The binder covers a patch on a TerB family tellurite resistance protein from Bacteroidota, where a glycine-rich stretch bearing phenylalanine and leucine lies among charged, mostly acidic side chains. The starting design is a helical minibinder of 94 residues. All structures and binding effects described here are computed predictions, not experimental measurements.

Target sequence: MIPELKNLTESEIDLLKKIPAMVTILIAGADEEISKSELKEAINLTKIKQSKARKELLSYYQDIAPDFEKSLNELLDSYPKEAEVRSKQVVEEIERLNDILKKVDKNWAIQFVDSMKDIAKKVAEAAGGVFGYLSIGYEESKLIDLKMIKVSD

Starting binder: SLKEELSNKQTLAKAAKKYMEKLEKKKDVKKSRANLEQAKYMLVQIKNLYNAAKKSDDPADKALLDDVKDLYKDFEDKEADMKKILKAAEKANS

This is the structural model for those sequences.
Amino acid sequence: MIPELKNLTESEIDLLKKIPAMVTILIAGADEEISKSELKEAINLTKIKQSKARKELLSYYQDIAPDFEKSLNELLDSYPKEAEVRSKQVVEEIERLNDILKKVDKNWAIQFVDSMKDIAKKVAEAAGGVFGYLSIGYEESKLIDLKMIKVSD
Amino acid sequence: SLKEELSNKQTLAKAAKKYMEKLEKKKDVKKSRANLEQAKYMLVQIKNLYNAAKKSDDPADKALLDDVKDLYKDFEDKEADMKKILKAAEKANS
């Protein structure tokens, strides 16, 4: 049970639990083939965050981390193989988060998005694929900053 | 903010190093050529960041100047390496 999400529907919670995997796939994803070794940084980071994340996020990471690698691989297999098509689909799905974040505590939402940006940066540094995204039309600063995600100012 | 822009470009420098390692192994000409073009683009953006930080009246922005200069030099070295990677890929596929 993730207490901070108690007022969300089951489908909203399910999307929120997938966001770290979606971010990982997006940021690793300039290559048509994303290998499991390229995803290792996100897997290790999620394990670390079970104990090292901000206190507001510990329940979240403790919930998702045991199954994260399996969920990440299943989610990757569900997306199109072509990097441009996949990236557009992942961005559109992440954007659905914006309405959900209005329904949770604002500080939790800010901390959650900051944590997703940390994952994005670490995956970019480890996998390298984000540097290749200019060839498929994405502006890399918008991806690393997760500009598709909004928390009310 | 100019600090956030610098941080993002520092992340991209690390990503570029990893991407270059992949390209060096694969010998992919098309991707290696695109990679070199991306390095040239990054040098322009880092120069623009330097100029913006230099013109700013905010001391926090001016404090970034040395780091931006270091990043520019780092990407100059990367561009040179990316040219070598492209040349090696072209040779391997000739």

Each variant is made from, and compared with, the best design so far, called the template. Mutations are always in the binder, and target residues are identified as such.

## Variant 1: A16L and K31L

Do A16L and K31L make this a weaker binder? Not weaker; it is predicted to be stronger, in fact.

On the first helix, L16 rests against target F131 as alanine did, but offers more nonpolar surface. On the second, K31L trades salt bridges with target D31 and E32 for a light touch on target F131 and G132. Elsewhere, binder L12 gains contact with target F131, while binder K14 loses its salt bridge to target E125. A more hydrophobic surround for the phenylalanine may outweigh the lost charge pairs, though neither mutation is tested alone. Both enter the template.

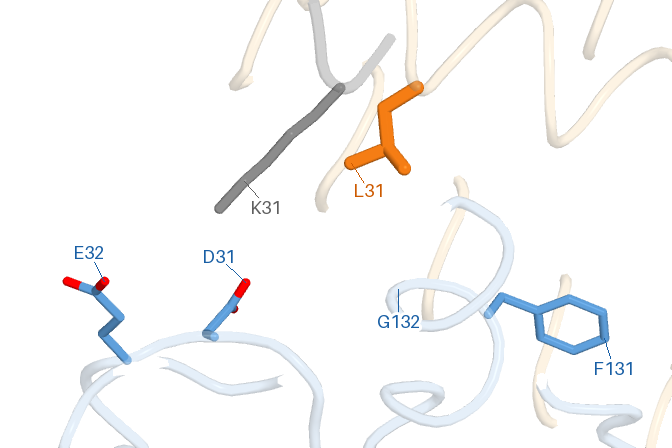
K31L with target D31, E32, F131 and G132, showing the old side chain in gray, the new one in orange and target residues in blue. Throughout, dashed lines are the polar contacts of just the one model drawn; only those that persist from model to model count as bonds in the text.

## Variant 2: S7Q, T11M and L31R

Is binding preserved with S7Q, T11M and L31R? No, predicted binding is greatly reduced.

In the template, T11 lies against target K121, E125 and I144 and hydrogen-bonds to that glutamate, while S7 and L31 only graze the target. Methionine lacks threonine's hydroxyl, and arginine returns a charge to the neighborhood of target F131. Either could hurt, but the variant has no reliable pose to inspect. The template stays.

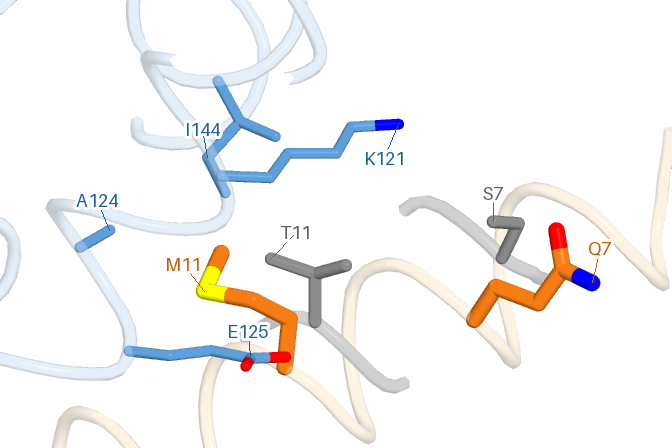
T11M and S7Q beside target K121, A124, E125 and I144.

## Variant 3: L12Y and K18W

Would L12Y and K18W strengthen the binder's grip? No, the modelled grip is far weaker.

Binder L12 nestles among target F131, E140, S141 and I144. With tyrosine there, the binder sits differently: Y12 hydrogen-bonds to the backbone of target I136 and meets target G137, Y138 and S141. Binder W18 has no lasting contact, whereas lysine touched target A127. The tyrosine ring may be too large for leucine's niche. Neither mutation is kept.

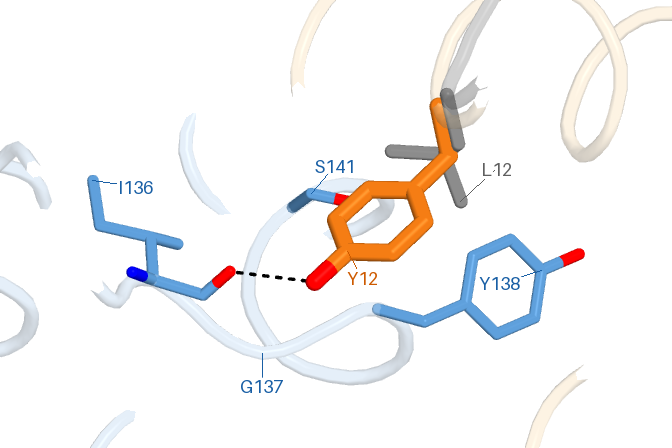
L12Y with target I136, G137, Y138 and S141, the old binder superimposed on the new pose.

## Variant 4: L12N and K22H

Do L12N and K22H push affinity up or down? Down, and by a long way in the prediction.

Asparagine puts a polar amide where L12 contacts target F131 and I144. Histidine is shorter than K22 and mostly uncharged, so it is unlikely to keep the salt bridge to target E38 and may miss the backbone hydrogen bond to target A127. These explanations are inferences, since no dependable pose emerges. The template is unchanged.

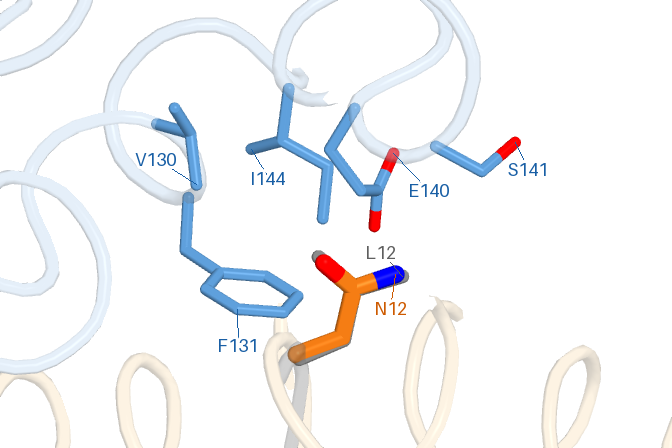
L12N among target V130, F131, E140, S141 and I144, the variant superimposed on the earlier pose.

## Variant 5: K18R, L31I and N35Q

Are K18R, L31I and N35Q a help, a hindrance or neither? A large hindrance to predicted binding.

In the template, K18 touches target A127, L31 brushes target F131 and G132, and N35 leans on target L134. Each mutation keeps its chemical class while changing length or branching, yet the binder can no longer be placed with confidence. The contacts do not explain so large a loss, and the variant is set aside.

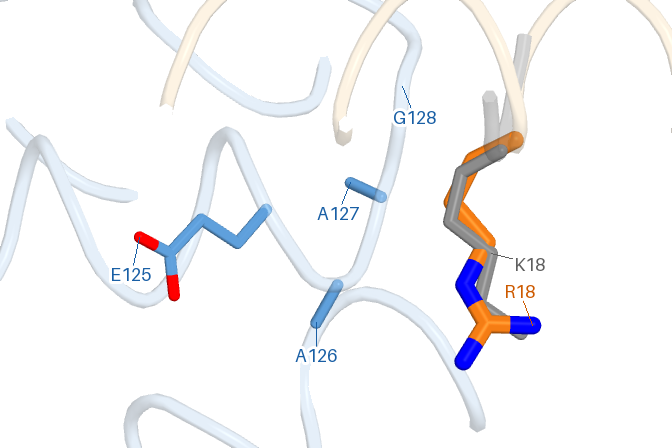
K18R near target E125, A126, A127 and G128.

## Variant 6: E21A, A34K and Q38R

Would E21A, A34K and Q38R make the binder better? Probably, yes: predicted binding improves.

On the second helix, Q38 touched target L134 and hydrogen-bonded to target E140. R38 forms a salt bridge with that glutamate and hydrogen-bonds to the backbone of target F131, Y133 and G137. Arginine's reach, charge and multiple donors suit an acidic site lined with backbone carbonyls.

Binder K34 lies along target L134 and G137, where alanine only skimmed the leucine, and binder N35 shifts to target F131. Position 21 has no persistent contact before or after. R38 looks the likeliest contributor, but its effect is not isolated. All three mutations join the template.

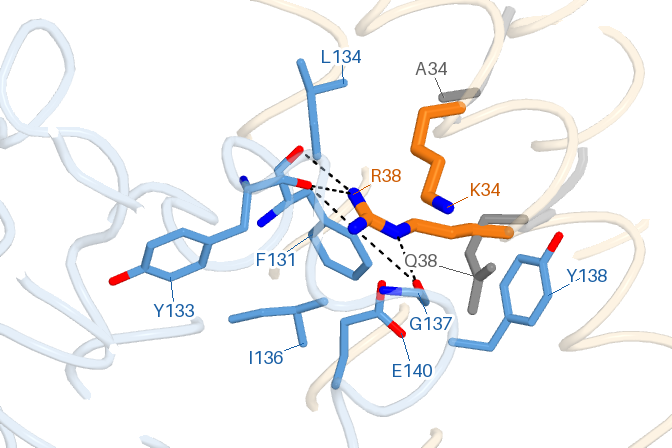
Q38R and A34K with target F131, Y133, L134, G137, Y138 and E140.

## Variant 7: K34G and N35A

Is the binder weaker with K34G and N35A? Yes, it is predicted to be much weaker.

Both positions let go of the target. Binder K34 had touched target L134 and G137, and binder N35 had rested on target F131 and hydrogen-bonded to its backbone. Binder R38 also loses its bond to that backbone, and binder L31 its contact with target G132. These residues seem to support one another, and glycine may loosen the helix too. The template stands.

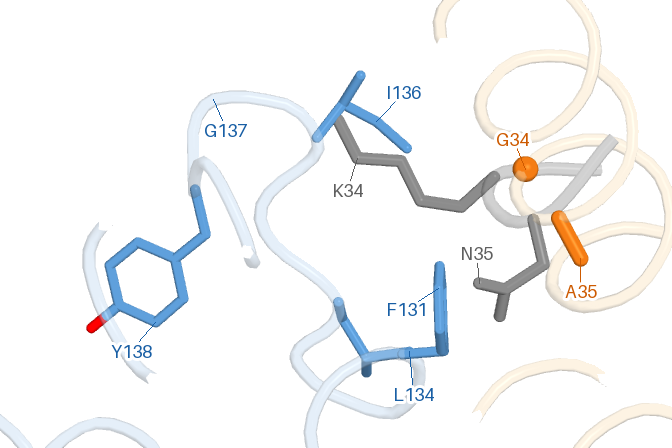
K34G and N35A beside target F131, L134, I136, G137 and Y138.

## Variant 8: E4Q and L16K

Does binding survive E4Q and L16K? No, computed binding falls sharply, with no trustworthy pose.

Binder E4 pairs with target K117 but also sits near the like charge of target D145, so glutamine would remove both an attraction and a repulsion. L16K puts a charge where leucine meets target F131. Burying that charge is plausibly the greater cost. Neither mutation is carried forward.

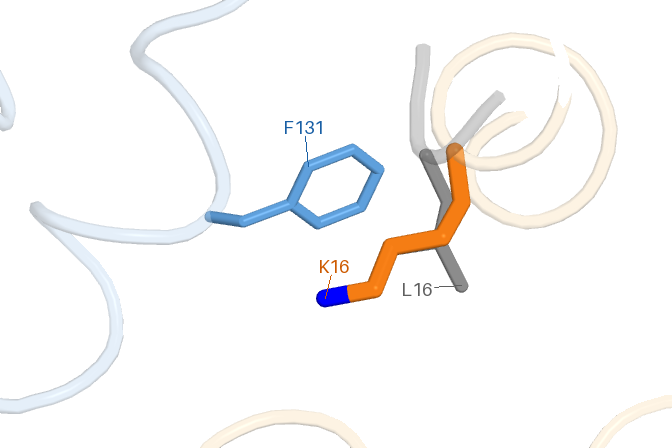
L16K next to target F131.

## Variant 9: L12I, A15N and L31V

Would L12I, A15N and L31V tighten the grip on the target? No, they are expected to weaken it severely.

Binder A15 fits against target A124 and F131, where a larger, polar asparagine may lack room. Isoleucine changes the shape that position 12 presents to target F131 and I144, and valine shortens position 31's reach toward target G132 and L134. With no convincing pose and three simultaneous changes, the cause remains open. The template is retained.

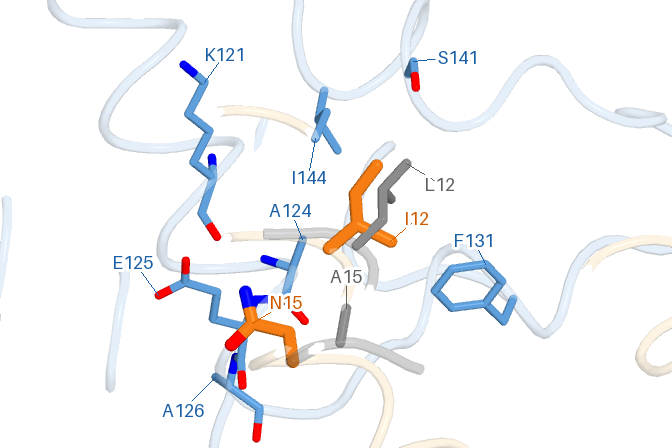
L12I and A15N with target A124, E125, F131, S141 and I144, the variant overlaid on the earlier pose.

## Variant 10: L16R and K22E

Which way do L16R and K22E move affinity? Steeply down, the prediction says.

No clear binding arrangement emerges. Arginine, like lysine earlier, replaces the leucine against target F131 with a charged group. Binder K22 only grazes target S35 and A127 in this template, but glutamate there could be repelled by nearby acidic target residues. Both mutations are dropped.

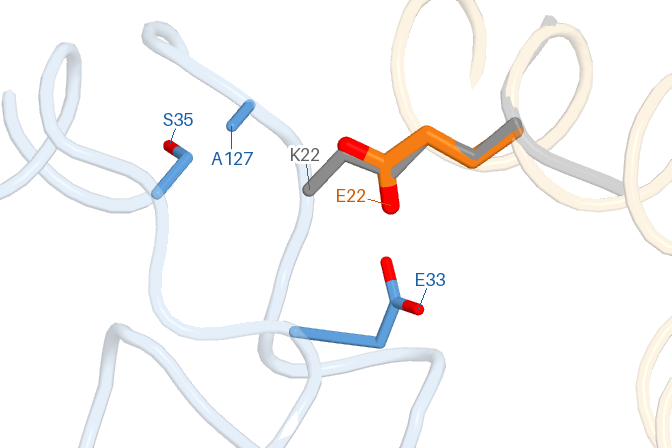
K22E near target E33, S35 and A127, the variant overlaid on the earlier pose.

## Variant 11: K9L and T11I

What is the verdict on K9L and T11I: help, hindrance or neither? A major hindrance, as modelled.

Binder I11 keeps threonine's contacts with target K121, E125 and I144, but cannot hydrogen-bond to the glutamate. L9 loses lysine's faint touch on target S141, and binder A15 parts from target A124. New hydrogen bonds from binder K18 and Y41 do not compensate. The result suggests that the threonine hydroxyl matters, although K9L may share the blame. The template stays.

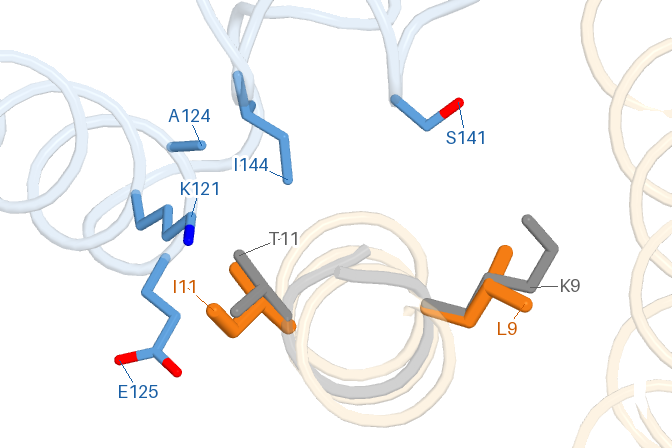
T11I and K9L with target K121, A124, E125, S141 and I144.

## Variant 12: Y19N and K34V

Would Y19N and K34V improve the binder? Probably not; it looks far worse in the prediction.

The ring of binder Y19 covers target G128, F131 and G132. Glycines leave the backbone open to a flat aromatic group, and asparagine offers much less surface. Valine may also fall short of K34's contacts with target L134 and G137. The variant's pose is too uncertain to check either idea, and it is not kept.

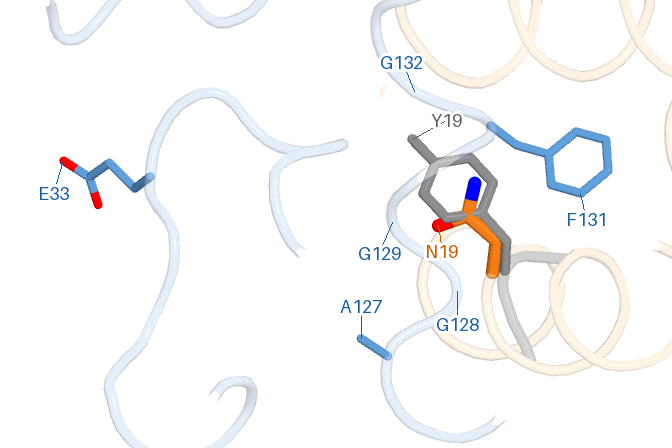
Y19N beside target A127, G128, G129, F131 and G132.

## Variant 13: E4D, K14H and R38M

Might E4D, K14H and R38M weaken the binder? Yes, predicted binding is far weaker.

Methionine can reproduce neither R38's salt bridge to target E140 nor its hydrogen bonds to the target backbone. That is a plausible main cause, but aspartate also keeps a negative charge near target D145, and histidine replaces a lysine resting on target E125. No reliable pose is found, and the template is unchanged.

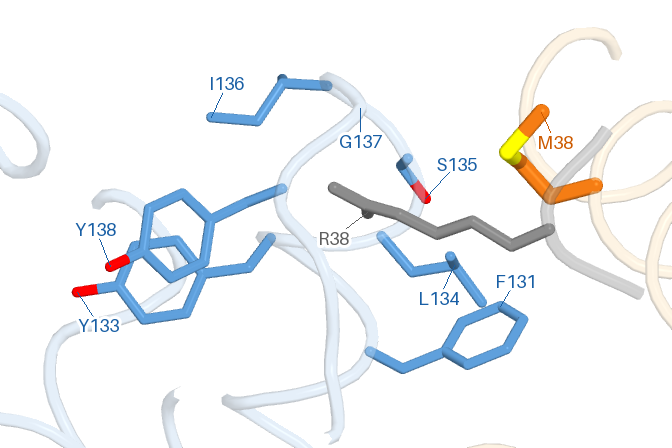
R38M with target F131, Y133, L134, G137 and Y138.

## Variant 14: E4N and Y41H

Is binding preserved in the E4N and Y41H variant? Preserved and improved, according to the prediction.

Near the start of the first helix, N4 gives up glutamate's salt bridge to target K117 but replaces the repulsion from target D145 with a hydrogen bond. On the second helix, Y41 leaned on target Y138, whereas H41 just brushes target E139. Relief of the charge conflict is an appealing explanation, though the two effects are not separated. Both mutations enter the template.

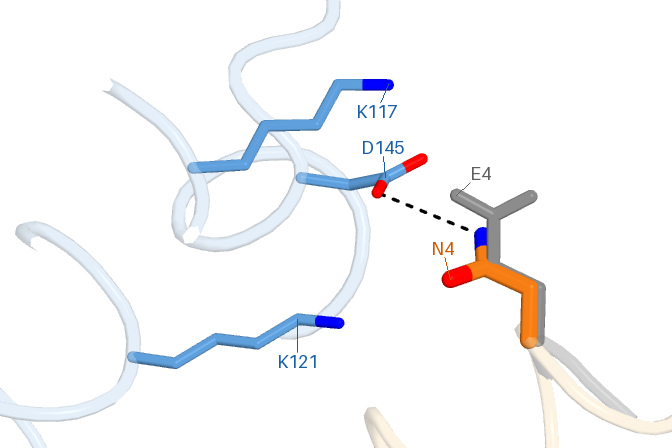
E4N with target K117, K121 and D145.

## Variant 15: A15Y, K30M and R38H

Would A15Y, K30M and R38H give a stronger hold? No, the computed hold is much weaker, and the pose is uncertain.

Tyrosine probably overfills alanine's space against target A124 and F131. Histidine lacks the length and dependable charge with which R38 links target E140 and the backbone of target F131 and Y133. Binder K30 has only a slight contact with target L134 to lose. None of these mutations is kept.

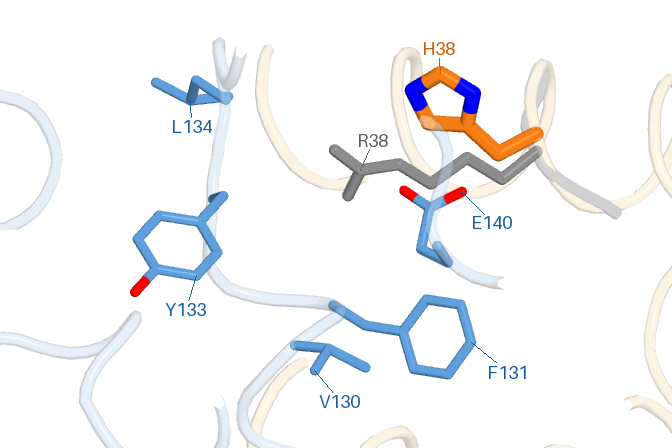
R38H near target V130, F131, Y133, L134 and E140, the variant superimposed on the earlier pose.

## What the target wants

The best design is variant 14, which carries E4N, A16L, E21A, K31L, A34K, Q38R and Y41H. It is predicted to bind far better than the starting design, and its interface is modelled with confidence.

Final binder: SLKNELSNKQTLAKALKKYMAKLEKKKDVKLSRKNLERAKHMLVQIKNLYNAAKKSDDPADKALLDDVKDLYKDFEDKEADMKKILKAAEKANS

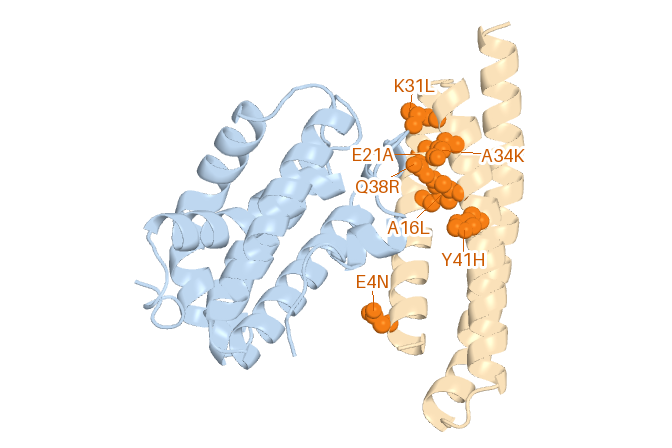
The final complex, with the target in pale blue, the binder in pale orange and side chains that differ from the start as orange spheres.

The predictions favor a largely nonpolar cradle for target F131, built from binder L12, A15, L16, Y19 and M42. That means leucines at 12 and 16, a small side chain at 15, and an aromatic ring at 19 over the target's glycines. Alongside, binder L31 and the long side chain of K34 cover target L134.

Around this core, they favor well-matched polar groups: arginine at 38 for target E140 and the nearby backbone, asparagine at 35 for the backbone of target F131, threonine at 11 for target E125, and neutral asparagine at 4 for target D145.

They argue against charge at binder position 16, bulk at 15, reshaping leucine 12 or 31, trimming 19 or 34, and removing the hydrogen bonds at 11, 35 or 38. Because every variant combines mutations, each of these preferences is an inference from groups of changes.